# Mutating a minibinder against a DnaA C-terminal domain protein

The target was the chromosomal replication initiator DnaA C-terminal domain-containing protein from *Aquimarina*.

Target sequence: MEKIAGKEYSDLQQSIDKLIGKFGMQKAINIIRQLSGTIKVRKNKTQRLKLITVFVISEAFKIFEVEHKEVNGKITKEYKEARMASYHLINQYTRLSYNEIGKYFDQGKFGAYYHIKNCKEILSIPQFNKPFVGRYETLEENLIQFIAQIN

Starting binder sequence: NNDDGTGLTLGEQVNNTMSRPRKIAEDYLAETKRDFAEAVATGSPEEIAAALKDLKIAISLLRNVLEAIALIEARSAQ

Folding the sequences together gives this model.
Amino acid sequence: MEKIAGKEYSDLQQSIDKLIGKFGMQKAINIIRQLSGTIKVRKNKTQRLKLITVFVISEAFKIFEVEHKEVNGKITKEYKEARMASYHLINQYTRLSYNEIGKYFDQGKFGAYYHIKNCKEILSIPQFNKPFVGRYETLEENLIQFIAQIN
Amino acid sequence: NNDDGTGLTLGEQVNNTMSRPRKIAEDYLAETKRDFAEAVATGSPEEIAAALKDLKIAISLLRNVLEAIALIEARSAQ
Repeated sequence: MEKIAGKEYSDLQQSIDKLIGKFGMQKAINIIRQLSGTIKVRKNKTQRLKLITVFVISEAFKIFEVEHKEVNGKITKEYKEARMASYHLINQYTRLSYNEIGKYFDQGKFGAYYHIKNCKEILSIPQFNKPFVGRYETLEENLIQFIAQIN
Repeated sequence: NNDDGTGLTLGEQVNNTMSRPRKIAEDYLAETKRDFAEAVATGSPEEIAAALKDLKIAISLLRNVLEAIALIEARSAQ
């Protein structure tokens, strides 16, 4: 147990002492905090955006009850709505570019633009499509809870 | 109305759409497993607790993705 603080801890202590010697105690503490916070914030931010995106898509496909099965040789309303809600929520909570979001759905930024625009239009007149708005709101509520968990 | 323009079937689109989220969740689980093992080996109790929290999130997220895939398959079979 006593040998856990071997050469590695001594090297670390010497490095900290060097910082203190160069900048003084308070500034050395601030430098260490800033480096730790900056590295942690950058890593957490990038990873958080990926986690949010994964959660939105998987949760949307559950809530909107997506199937593989086509109807009349066309994609289903459920898939279209899940995709549209996903585009909007991912953009809103991650600020990923339209092109980046579109890659998840095999679409370019033009497709992402149209789906986000359509989602906004539906949400602006919620009485026109109450079932979509209800599922969208459930999805958003679940997303907010997830974001709270990963913070 | 089909507005995707890809020419893919719905099944192909759904599978393609879920593949990247699945890979990201799997990669995150692998990363957090490595981080937890390192924290157990060399970390303080605080570092171990933080790594465990991240690992639990990774497990939960991958479970959510796999559950979504399973539900899609179940709905499509019936």

All structures and binding outcomes here were predicted by computation, and none was measured.

## The binder's first helix and the loop before it

The first mutant, Met18Phe, ranked worse than the starting design. The binder's methionine had packed against target Ser58 and Phe61, and phenylalanine kept both while also reaching Ile57. Nearby, however, binder Val14 lost target Phe61 and Val66, and binder Gly11 lost its backbone hydrogen bond to target His68. The rigid ring may have displaced the helix where a flexible chain had fitted.

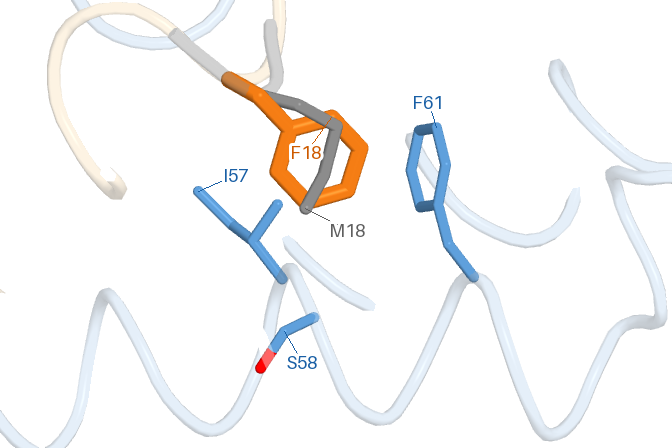
Met18Phe beside target Ile57, Ser58 and Phe61, with the old side chain gray, the new one orange and target residues blue. Only one of the repeated predictions is pictured each time, with dashes for its possible hydrogen bonds; the description keeps to bonds found in a majority of the models.

With Asn16Leu and Tyr28Glu together, computed binding went down. Leucine packed against target Asp106, which asparagine had only grazed. Tyrosine had rested on target Gln47 and Leu51; glutamate still met Leu51 and hydrogen-bonded to Gln47, while binder Glu31 lost its own bond to that residue. Both mutations paired a charged group with a nonpolar one, so either could have been responsible.

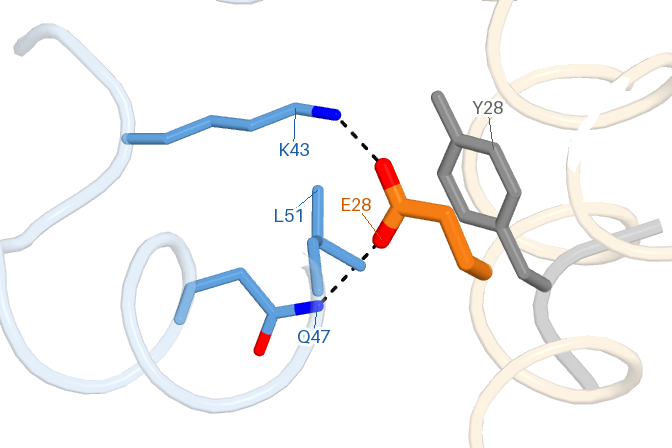
Tyr28Glu with target Lys43, Gln47 and Leu51.

Combining Asn2Met with Gln13Asn made the binder far less likely to bind, by the model, and no reliable pose emerged. Asn2 had only brushed target Ile75, and Gln13 had made slight contact with target Ile75, Tyr79 and Arg83. Such faint contacts did not explain so large a fall.

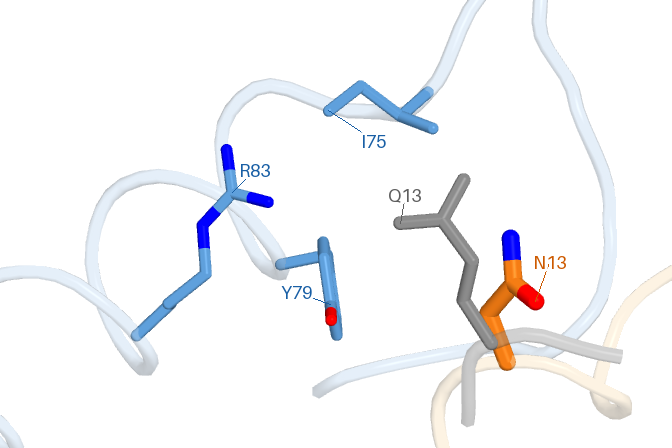
Gln13Asn laid onto the earlier design's pose, near target Ile75, Tyr79 and Arg83.

## Charges at the edges of the interface

Glu67Lys, in the binder's second helix, was predicted to be damaging. Glutamate had formed a salt bridge with target Lys62, whereas lysine found no lasting partner. Reversing the charge probably replaced attraction with repulsion.

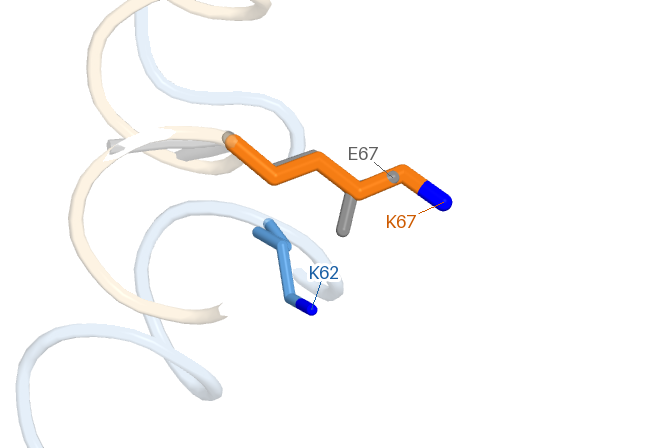
Glu67Lys and target Lys62.

The modelled interface also deteriorated with Thr9Arg, in the loop before the first helix. Threonine had lightly touched target Glu70, but arginine made no stable contact despite its complementary charge. Next door, binder Leu10 lost its backbone hydrogen bond to target Glu70 and its packing on Ile75 and Thr76, suggesting that this end of the helix had been unsettled.

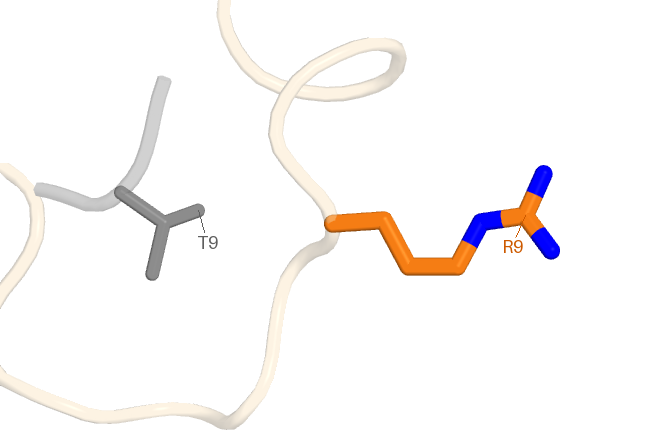
Thr9Arg, with the old binder laid onto the new pose and no target residue close enough to draw.

## The nonpolar faces of the two helices

Pro21Lys, midway along the first helix, lowered computed binding. Lysine packed against the same target residues as proline: Val54, Ile57 and Tyr104. Although new contacts appeared elsewhere, binder Arg20 and Ile24 stopped packing on target Tyr104. A long, charged side chain probably suited this largely nonpolar patch poorly.

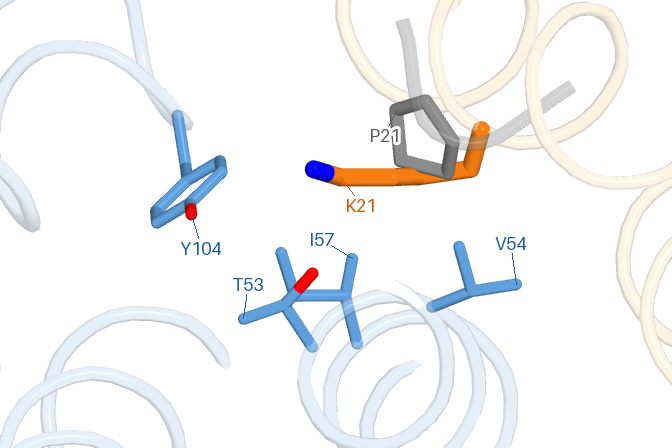
Pro21Lys among target Thr53, Val54, Ile57 and Tyr104.

The mutant carrying Tyr28Phe and Ile72Val ranked worse. Phenylalanine preserved tyrosine's packing on target Gln47 and Leu51. In the second helix, valine kept isoleucine's contacts with target Glu67 and His68 but met Val66 instead of Phe61, and binder Gly11 lost its bond to target His68. Shortening residue 72 may have loosened the fit, though the missing tyrosine hydroxyl could also have mattered. The starting design remained the running best.

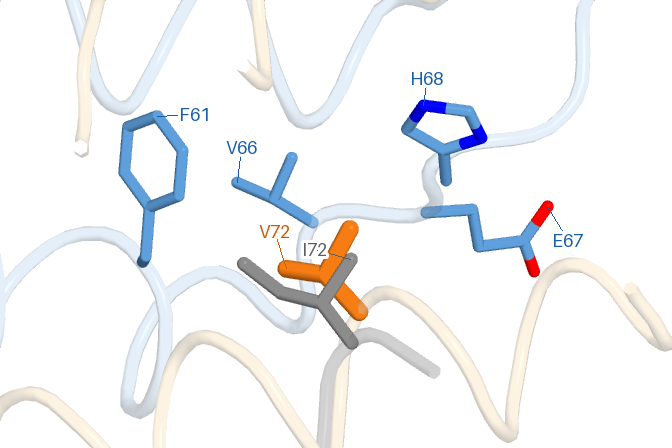
Ile72Val with target Phe61, Val66, Glu67 and His68.

Ser44Asp with Val65Tyr improved the modelled interface, and this mutant became the running best. Residue 44, in a binder loop, had no persistent target contact in either form. Valine at 65 had packed on target Ser58, which tyrosine scarcely reached. Binder Gln13 gained a hydrogen bond to target Tyr79 and binder Ile24 met target Lys50, while binder Met18 and Asn64 lost target Ser58. These mixed changes did not clearly explain the gain or assign it to either mutation.

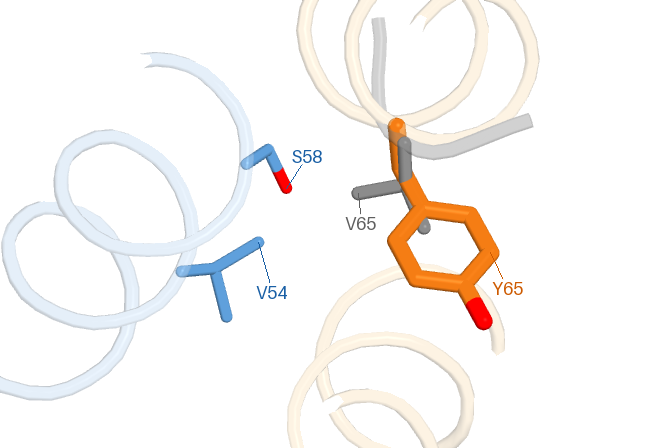
Val65Tyr near target Val54 and Ser58.

## Contacts with the target's backbone

Computed binding fell steeply with Ser76Tyr, and the binder could not be placed with confidence. Serine, at the end of the second helix, had nestled against target His68 and hydrogen-bonded to its backbone. Tyrosine also has a hydroxyl, but its bulky ring probably prevented so close an approach.

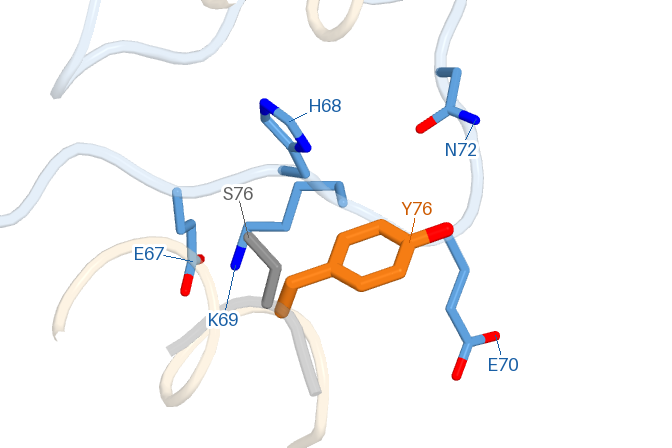
Ser76Tyr beside target Glu67, His68, Lys69, Glu70 and Asn72.

Arg20Lys, in the first helix, was predicted to be tolerated, ranking about level with the running best, and was not carried forward. Lysine retained arginine's packing on target Lys103 and Tyr104 and added a hydrogen bond to the Lys103 backbone. Either long, positive side chain seemed to serve.

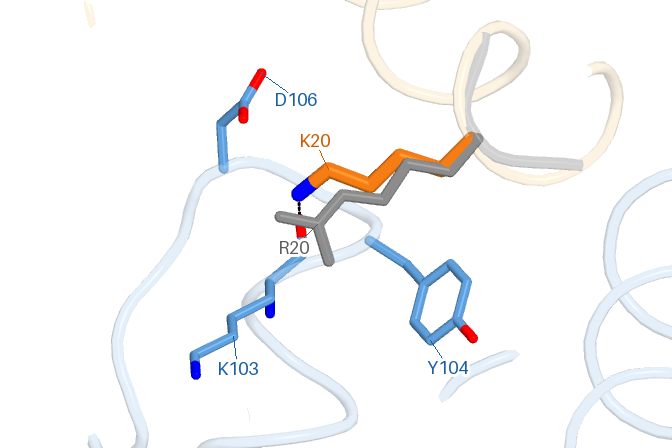
Arg20Lys with target Lys103, Tyr104 and Asp106.

## Along the first helix

Met18Trp paired with Glu31Gln ranked far worse and gave no dependable pose. In the running best, Met18 had packed on target Phe61 and Glu31 had hydrogen-bonded to target Gln47. Tryptophan may have crowded the interface, but the simultaneous loss of glutamate's charge left the cause uncertain.

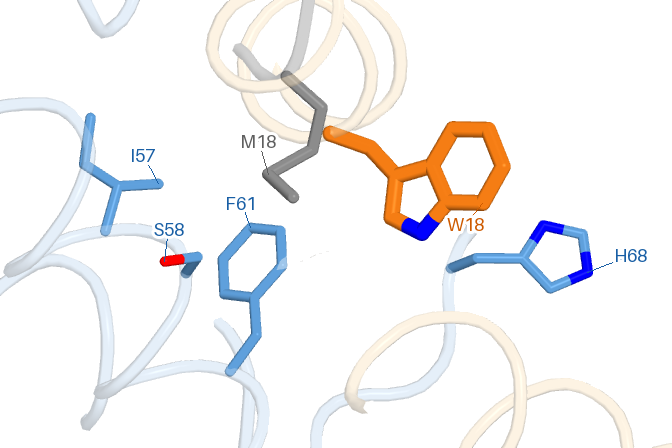
Met18Trp with target Ile57, Ser58, Phe61 and His68.

Met18Tyr with Glu31Asp was likewise predicted to be severely damaging, leaving the binder's position unresolved. Aspartate kept the charge but shortened the reach toward target Gln47, while tyrosine again put a ring where methionine had met target Phe61. Every aromatic tried at 18 had accompanied a decline, suggesting limited room, although only phenylalanine had been tested alone.

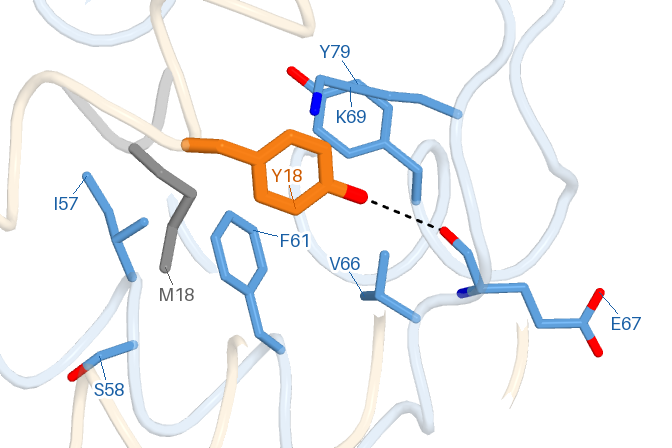
Met18Tyr with nearby target residues including Ile57, Ser58, Phe61 and Tyr79.

## Around the target's His68 loop

Gly11Lys raised computed binding and joined the running best. Glycine had made a backbone hydrogen bond with target His68; lysine packed against that residue instead. Binder Glu73 also came to rest on the histidine, and binder Ser76 gained a further hydrogen bond to it. Closer enclosure of His68 may have helped in this background.

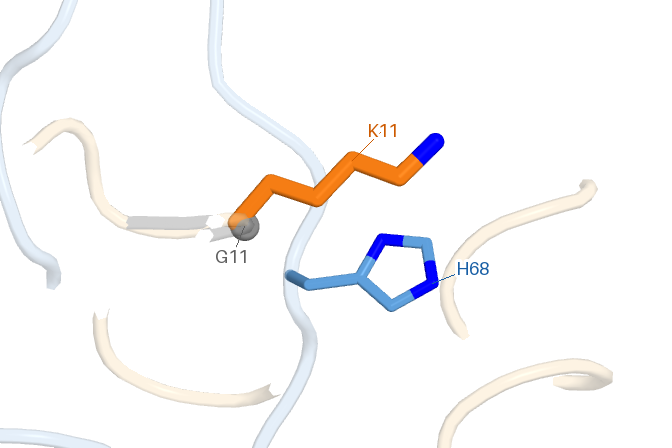
Gly11Lys against target His68.

With Arg75Tyr, the modelled interface deteriorated sharply and no credible pose remained. From the second helix, arginine had hydrogen-bonded to the backbone of target Phe61, Lys62 and Val66 and lain against Glu65 and Glu67. Its positive, branched tip suited carbonyl oxygens at the end of a target helix, an arrangement that tyrosine presumably could not reproduce.

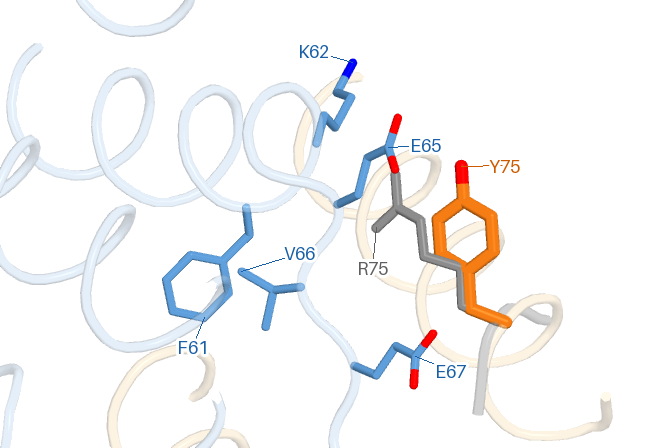
Arg75Tyr laid onto the earlier design's pose, with target Phe61, Lys62, Glu65, Val66 and Glu67.

## The central target helix and the adjoining loop

Pro21Ala together with Tyr65Val ranked far better and became the running best. Alanine kept only Val54 of proline's target partners, giving up Ile57 and Tyr104, while the restored valine packed on target Ser58 again. Binder Val14, Thr17 and Met18 gained packing on target Val66, Ile57 and Ser58, respectively. Alanine favors helices and, unlike lysine, is small, so it may have let the first helix settle closer. The mutations were not separated, but the result showed that Tyr65 was unnecessary for a high rank.

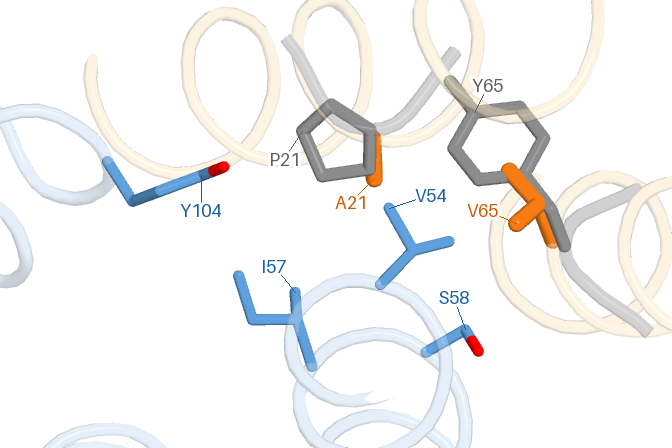
Pro21Ala and Tyr65Val with target Val54, Ile57, Ser58 and Tyr104.

The reversion Lys11Gly left computed binding about unchanged, so the running best kept lysine. Glycine traded packing on target His68 for the earlier backbone hydrogen bond, and binder Leu10 regained target Thr76. Lysine's advantage therefore seemed to depend on the surrounding sequence.

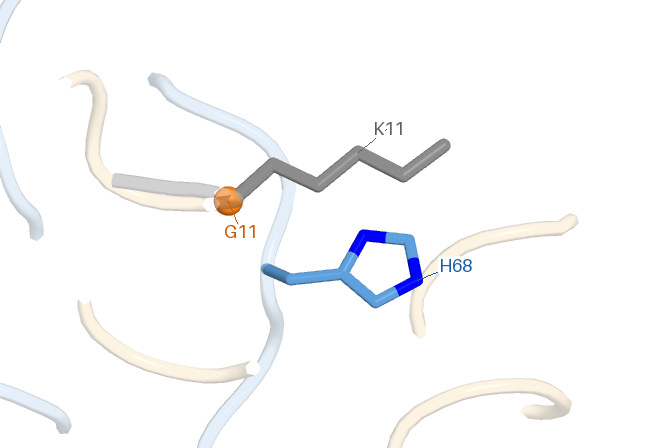
Lys11Gly beside target His68.

## The interface as a whole

The best design overall carried Gly11Lys, Pro21Ala and Ser44Asp. It ranked far better than the start and had a confidently predicted interface.

Final binder sequence: NNDDGTGLTLKEQVNNTMSRARKIAEDYLAETKRDFAEAVATGDPEEIAAALKDLKIAISLLRNVLEAIALIEARSAQ

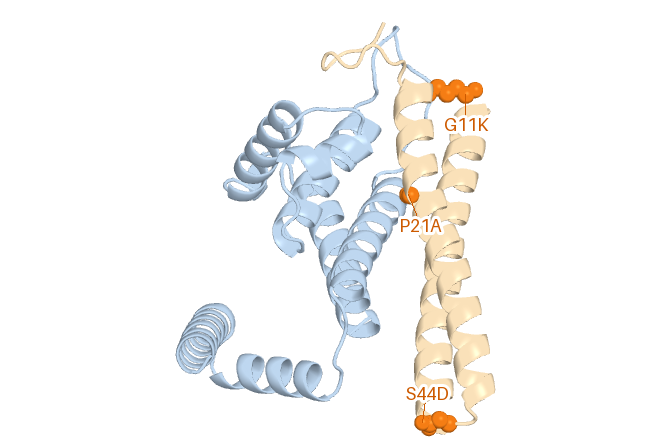
The final complex, with the target pale blue, the binder pale orange and side chains that differ from the start as orange spheres.

The predictions favored compact or flexible side chains against the target's central helix: binder Val14, Thr17 and Met18 around target Phe61, and Ala21 and Val65 against target Val54 and Ser58. Binder Leu10, Ile24, Tyr28, Leu61 and Ile72 supplied further packing, although none was mutated alone.

Around this core, the model favored arginine at binder position 75 for the target's backbone, a small hydrogen-bonding residue at 76 for target His68, and an acid at 67 opposite target Lys62. Position 20 accepted arginine or lysine, and position 11 ultimately accepted lysine or glycine. The predictions argued against aromatic rings at 18, 75 and 76, lysine at 21 or 67, and arginine at 9.